# Binder mutations at the surface of a fungal But2 domain protein

The target is a ubiquitin 3 binding protein But2 C-terminal domain-containing protein from Hypocreomycetidae.

Target sequence: MPLISNIFTSLACLMAVTNAIPANIAARQPSNECATGTSFFHCGEHKGCFSKDPCVEPTPSKPSTPNKPDAECPSGSGQTVLTPSAIYNIFPKSPNVAQAAVSGVRLESYDGASQVEQVVVFSGIPAEAKTCSFGWKQGEKLDRIFIVRGSDGVSNVRQLSGFPEGKDVTYNSIKPFDDAEKNVGGIDFANWDDLDPATHGAGSVDCAETLYFKVSLRNGDSGTKVYLGQDENNGFDISYSC

Starting 64-residue minibinder: QIVDYDFDELFDVIEKLLDKNNGDLDKVLEDFDAQFDADADDDDDDESIYLTKNKFKRLLKFFQ

Predicted structure:
């Protein structure tokens, strides 16, 4: 009966989420298993889990101008908010370890050191954009995962001068692009995890088509851990005007 | 009774299981499922059981 199929289809969304989670987390499979939404590739310098096939050769010519840039920046529209195009975990104590891009905020300080930091990438910012502002937001309590452990959630945000294109994103590979004088501002996650929806600013930078940031907890002795899911209503964002 | 745990309580469970299992996420999930099934009984609401298992798996994604 088609009604039974429709009822099963409605519940399949819930089952699909559950099945995907065990497959991504179930490291009973060989350590070469990739997270959901990524696949293992090995070609040339590219080895690991990628969301897009890196083995397809890019167009041989370097773009002298961006192909089909978002040329329109409607004036008078107020602010536009973008979510990250990628977030990567980096590990100061394992400085050559790389992971595939993740979909959440994760910052950890314990044992006297920063243990998990993040690189945040925004792309698709129009050339005419002005007043680029890095921040974060928290949505409805029932629709989010937001956990803060510890009392010192103060975090540094630094703008990176570039990105290790075509290479793994690691603590060491981003170091040539990390300039301590490019401090954007600060974030404080502490005491927000039980509060109503809010939008938080960290600081402004000059706009560019792609922006790169490093986020880390300021105090390695804090014993602080921060977890916030990343979606359209939660996590890191960038805002700009035209 | 972990059947009604919120995310903060489940995070405490994950930390203990990660420590016990030396960061092995497969064993963390196996230990959670075993402890959860032992703690749940026939009187527990099926929706609460499903929601708690789903919350645990969603939270565990941060540690992949």
């Amino acid at each position: 009966m088609p009604l039974i199929s429709n009822i099963f289809t409605s519940l399949a969304c819930l089952m699909a989420v559950t099945n995907a989670i065990p497959a991504n987390i179930a490291a009973r499979q060989p350590s070469n298993e990739c997270a959901t939404g990524t696949s293992f590739f090995h070609c040339g310098e590219h080895k690991g889990c990628f969301s897009k096939d890196p083995c397809v050769e890019p167009t041989p010519s370097k773009p002298s101008t961006p192909n089909k840039p978002d040329a329109e920046c409607p004036s008078g529209s107020g602010q536009t908010v973008l979510t990250p195009s990628a977030i990567y975990n980096i590990f100061p104590k394992s400085p050559n370890v790389a992971q595939a891009a993740v979909s959440g905020v994760r910052l950890e300080s314990y044992d006297g050191a920063s243990q998990v930091e993040q690189v945040v990438v925004f792309s698709g910012i129009p050339a005419e954009a002005k007043t680029c502002s890095f921040g974060w937001k928290q949505g409805e309590k029932l629709d989010r995962i937001f956990i803060v452990r510890g009392s010192d959630g103060v975090s540094n945000v630094r703008q990176l001068s570039g990105f290790p294109e075509g290479k793994d994103v690691t603590y060491n590979s981003i170091k040539p692009f990390d300039d301590a004088e490019k401090n954007v501002g600060g974030i404080d996650f502490a005491n927000w995890d039980d509060l109503d929806p809010a939008t938080h600013g960290a600081g402004s930078v000059d706009c560019a088509e792609t922006l790169y940031f490093k986020v880390s907890l300021r105090n390695g002795d804090s014993g602080t851990k921060v977890y916030l899911g990343q979606d359209e209503n939660n996590g890191f964002d960038i805002s700009y005007s035209c | 009774q972990i059947v009604d745990y919120d995310f903060d309580e489940l995070f405490d469970v994950i930390e203990k299981l990660l420590d016990k299992n030396n960061g092995d996420l497969d064993k963390v999930l196996e230990d959670f499922d075993a402890q959860f099934d032992a703690d749940a009984d026939d009187d527990d609401d099926d929706e609460s059981i499903y929601l708690t298992k789903n919350k645990f798996k969603r939270l565990l994604k941060f540690f992949q």

The site spans target strands bearing nonpolar I145, I147 and Y227 and basic R106, R149 and K225, with nearby loops. All structures and outcomes are computed predictions, not measurements. Each candidate derives from, and is compared with, the best design so far, called the template.

## 1. F7V, E15D, F62L

In the template, F7 rests on target I145 and I147, and E15 pairs with target K225. F62 lies against target G104, I145, Y227 and L228, with a backbone hydrogen bond to R106. The variant shows much poorer predicted binding. It cannot be placed reliably, possibly because three contacting side chains shrink together.

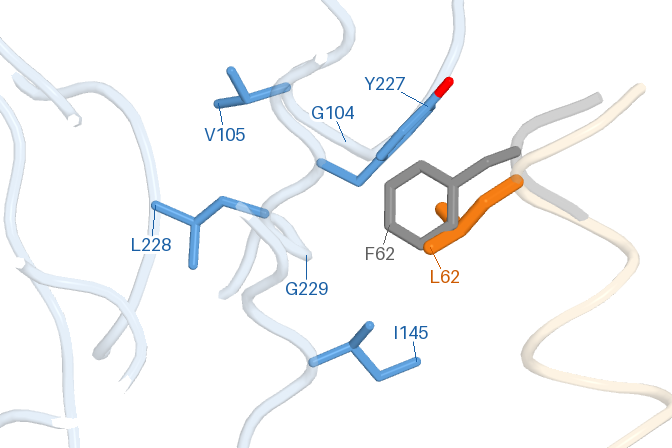
F62L overlaid on the template complex near target I145 and Y227, with the old side chain gray, the new orange and target residues blue. These views use one predicted model apiece and draw its polar contacts as dashes; some don't hold up in repeat predictions, and the text doesn't count them.

## 2. D8E, F11Y, F62M

D8 forms a salt bridge and backbone hydrogen bond with target R149, near acidic D193 and D194. F11 covers target I147, R149 and Y227, and F62 adjoins target I145. The model suggests far lower affinity. No dependable complex emerges to explain why these fairly conservative changes cost so much.

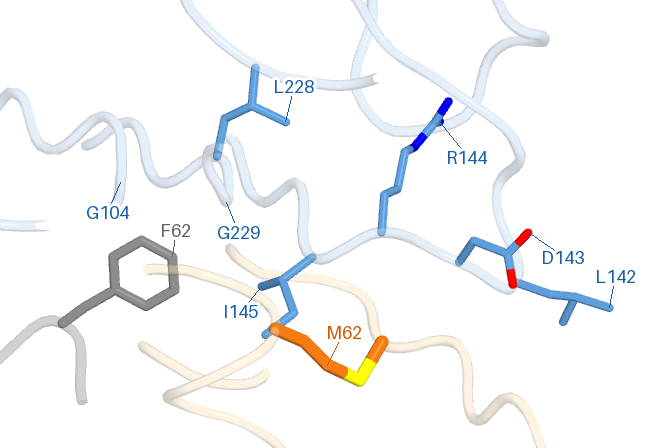
F62M overlaid on the template complex near target G104, I145 and L228.

## 3. F11P, L25A, L60I

Of these residues, only F11 steadily contacts the target. The prediction is that binding is down. The binder reorients, and P11 retains target I147 and Y227 but loses R149. Proline offers less surface and may distort the first helix.

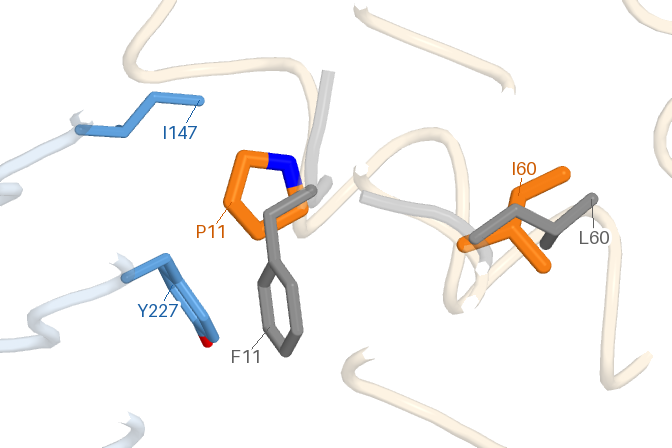
F11P and L60I near target I147 and Y227, with the template overlaid on the new complex.

## 4. F7M, E15Q, Q64K

F7 and E15 engage target I145, I147 and K225, while Q64 makes a backbone hydrogen bond to target Q99. With these mutations, expected binding drops sharply. Placement is uncertain, but removing an acid and adding a base plausibly suits this basic site poorly.

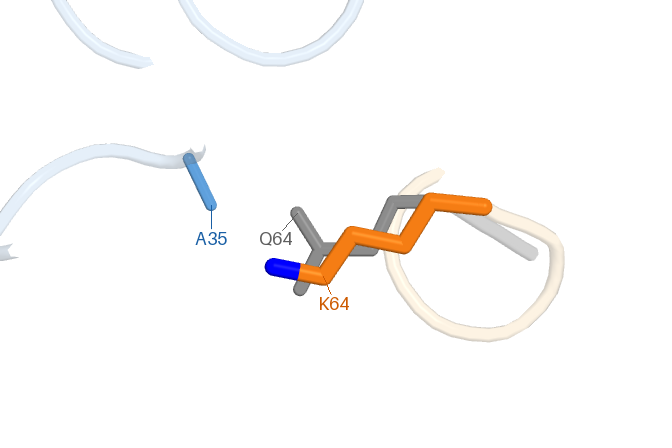
Q64K overlaid on the template complex near target A35.

## 5. L25S, Y50L, F62W

L25 has no lasting target contact, Y50 grazes target T18, and F62 sits by target I145 and Y227. When these mutations are applied, binding should weaken. In a new orientation, W62 adds packing against target R106 and G229 and a hydrogen bond to the V105 backbone. These gains do not explain the decline; polar S25 might destabilize the binder.

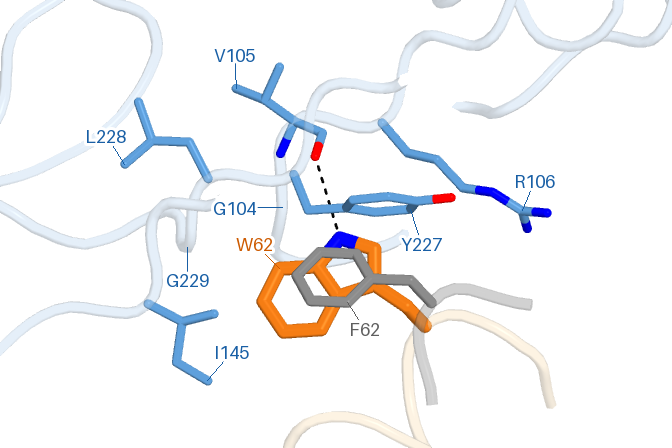
F62W among target V105, R106, I145 and Y227.

## 6. F7Y, D8H, F62L

F7 and F62 share target I145, and D8 pairs with target R149. In silico, this looks like a major downgrade. The binder sits differently: Y7 touches only target I145, L62 meets I145, Y227 and G229, and H8 keeps the backbone bond without the salt bridge. Losing that charge pair may contribute.

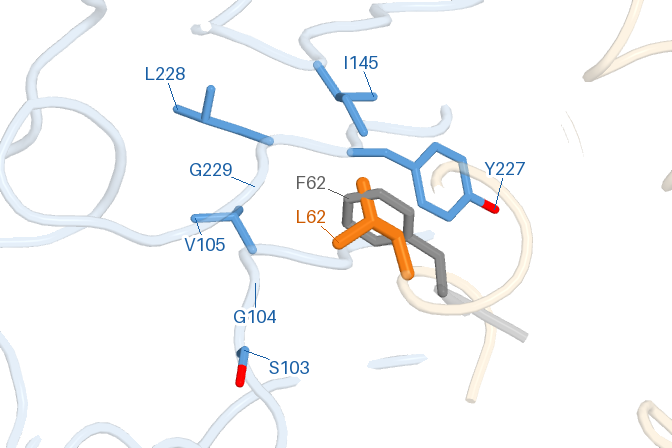
F62L near target I145, Y227 and G229.

## 7. K57Y, R58A, F62E

K57 makes no steady target contact, whereas R58 and F62 both lean on target I145. The variant shows far poorer predicted binding. No reliable arrangement results, and glutamate at 62 probably mismatches its largely nonpolar surroundings.

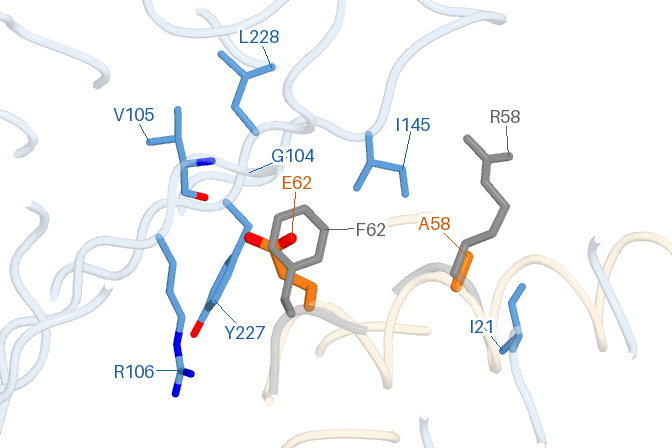
F62E and R58A overlaid on the template complex near target I145 and Y227.

## 8. D8V, K61I, F63S

D8 pairs with target R149, K61 has no regular target partner, and F63 rests on target Y227. The model suggests affinity falls steeply. The complex is too uncertain to inspect, though losing both a charge pair and nonpolar cover is a plausible cause.

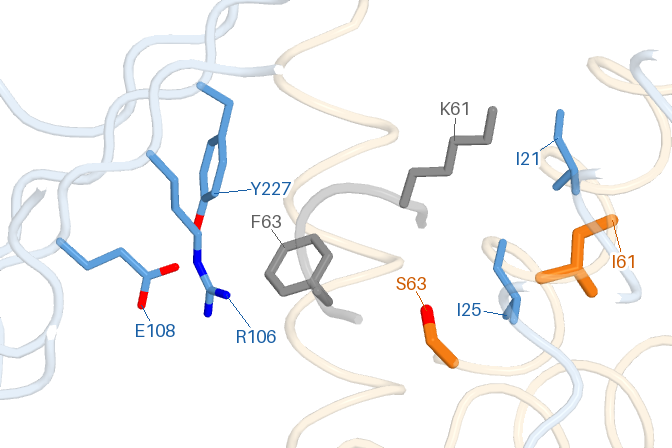
K61I and F63S overlaid on the template complex near target R106 and Y227.

## 9. E30A, F62L, F63M

E30 lacks steady target contact, while F62 and F63 both touch target Y227. The prediction is that binding is up, and this candidate becomes the template. The binder reorients, L62 keeps the packing partners of F62, and M63 touches target Y227 while taking over the backbone bond to R106. Slimmer side chains may settle better together here. F62L also appears in candidates 1 and 6, so its value may depend on the accompanying mutations.

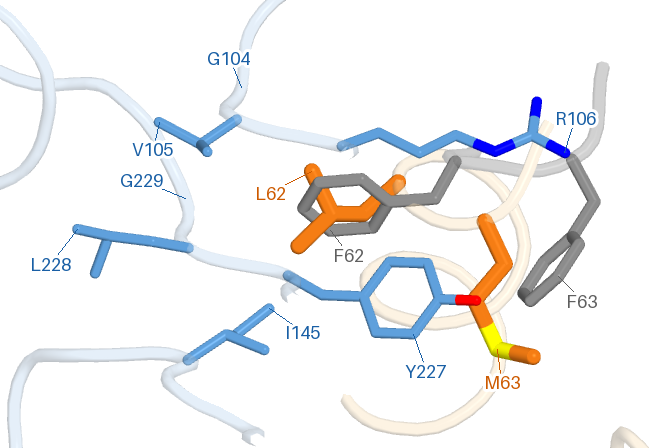
F62L and F63M near target R106, I145 and Y227, with the previous template overlaid on the new complex.

## 10. F7V, F11Q, D26N

F7 now touches only target I145, F11 covers target I147, R149 and Y227, and D26 pairs with target K47. With these mutations, expected binding goes down greatly. In an altered orientation, V7 and N26 lose steady contact, and Q11 merely brushes target I147 and R149. Losing both rings likely strips away important packing.

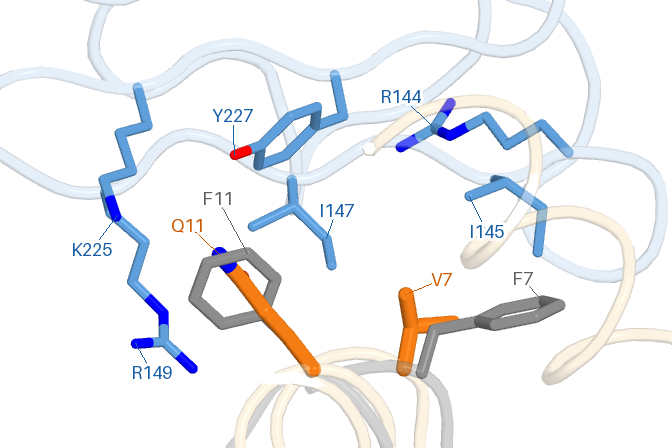
F11Q and F7V near target I145, I147, R149 and Y227.

## 11. F7H, F11V, E15K

F7 and F11 cover target I145 and I147, and E15 pairs with target K225. When these mutations are applied, binding should weaken severely. No trustworthy placement appears; reduced nonpolar surface and repulsion between K15 and target K225 are possible reasons.

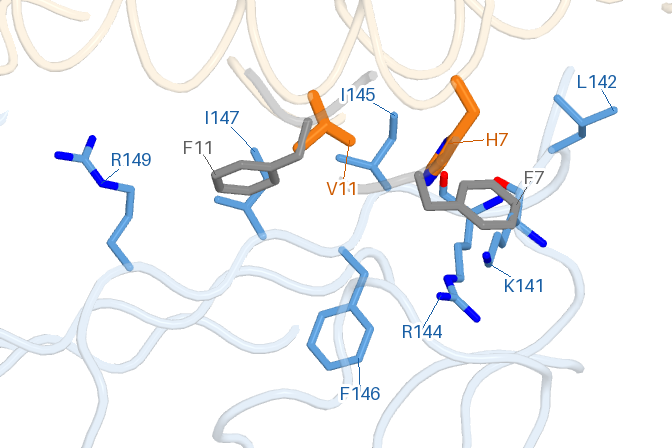
F11V and F7H near target I145, I147 and R149.

## 12. F7Y, L25F, L29E

F7 touches target I145, while L25 and L29 have no lasting target contacts. In silico, this looks like an upgrade, and it becomes the template. The binder shifts, Y7 adds target R144, and Q64 loses a backbone bond to target N89. Tyrosine may suit this partly polar edge, but it also appears in candidate 6, and F25 or E29 could act indirectly through the fold.

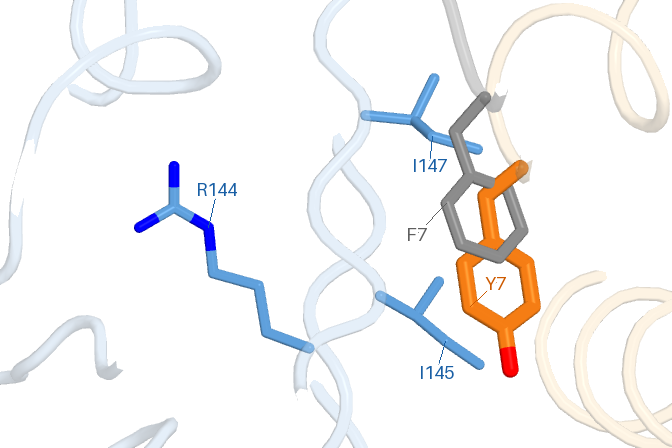
F7Y beside target R144, I145 and I147.

## 13. K16V, F36V, R58K

Only R58 contacts the target, at I145. The variant shows essentially unchanged predicted binding, so the template stays. The binder reorients and K58 only skims target I145, suggesting that this contact is secondary.

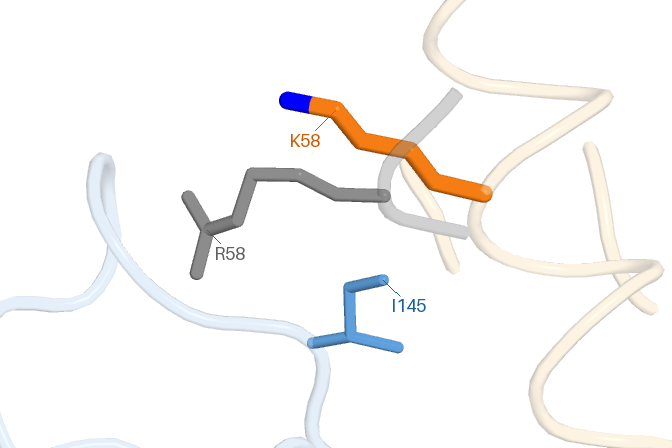
R58K beside target I145.

## 14. D8Y, F11Q, R58I

D8 and F11 both engage target R149, F11 also covers I147 and Y227, and R58 touches target I145. The model suggests much lower affinity. The binder shifts: Y8 packs against target I147 and R149 and hydrogen-bonds to D193, Q11 touches I147 and hydrogen-bonds to R149, and I58 retains I145. These contacts apparently cannot replace the D8 salt bridge, the F11 contact with target Y227 and the Y7 contact with target R144, all now lost.

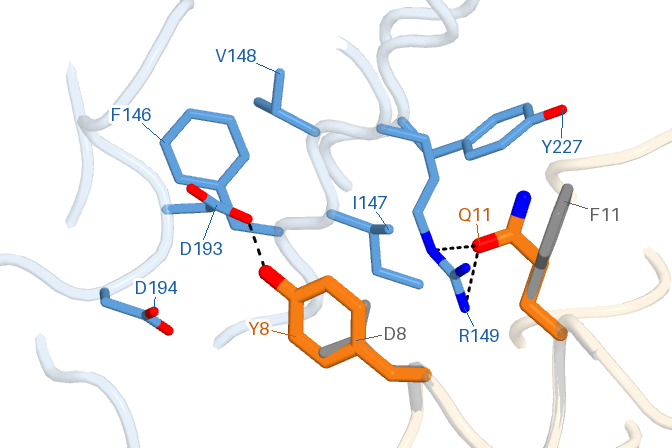
D8Y and F11Q near target I147, R149 and D193, with the template overlaid on the new complex.

## 15. D8N, F11L, L62M

D8 pairs with target R149, while F11 and L62 share target Y227. The prediction is that binding is down. N8 hydrogen-bonds to target R149, L11 keeps the partners of F11, and M62 trades target G104 for G229. As the binder shifts, Y7 exchanges target R144 for I147, and E15 gains a salt bridge to target R149. Neutral N8 and smaller L11 may preserve the contacts in weaker form.

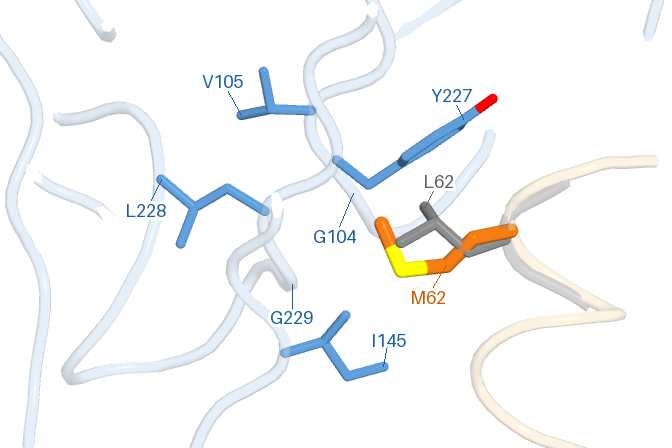
L62M near target I145, Y227 and G229, with the template overlaid on the new complex.

## 16. L10M, N22G, D45T

None of these residues steadily touches the target. With these mutations, expected binding stays about level, and the template is retained. The binder shifts but the new residues gain no contacts, suggesting tolerance away from the interface.

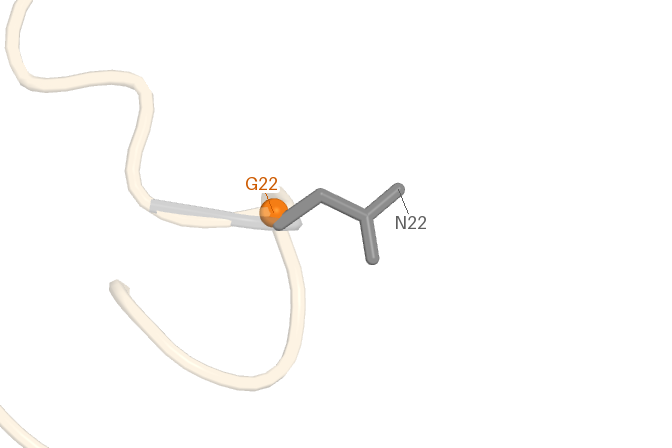
N22G with the template overlaid on the new complex and no target residue near enough to draw.

## What the predictions favor

Candidate 12 is the best design, with a confidently modelled interface and far better predicted binding than the start. It carries F7Y, L25F, L29E, E30A, F62L and F63M.

Final sequence: QIVDYDYDELFDVIEKLLDKNNGDFDKVEADFDAQFDADADDDDDDESIYLTKNKFKRLLKLMQ

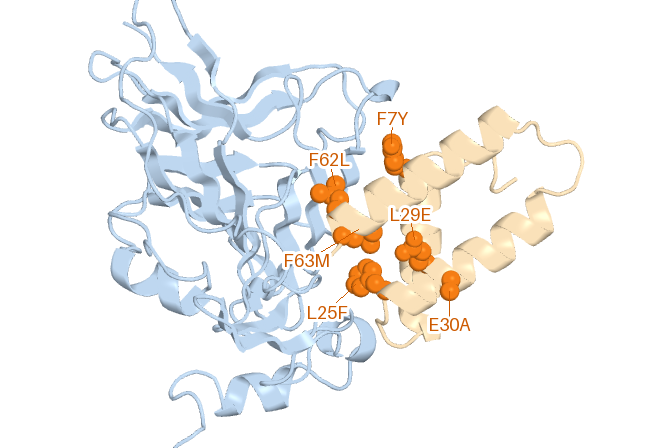
The final complex, with the target pale blue, the binder pale orange and side chains that differ from the start as orange spheres.

Because mutations arrive in threes, individual preferences remain inferences. The predictions favor aromatic binder residues at 7 and 11, with Y7 against target R144 and I145 and F11 across target I147, R149 and Y227. Nonpolar L62 and M63 together cover target Y227, L59 meets target I147, and the binder's C-terminal backbone hydrogen-bonds to target Q99 and R106. Acidic D8 and D12 pair with target R149, and E15 with target K225.

The predictions argue against removing the rings at 7 and 11, neutralizing or reversing the charges at 8 and 15, and placing acidic or small polar residues at 62 and 63. Even the charge-preserving D8E and E15D occur only in much poorer candidates, so reach may matter alongside charge.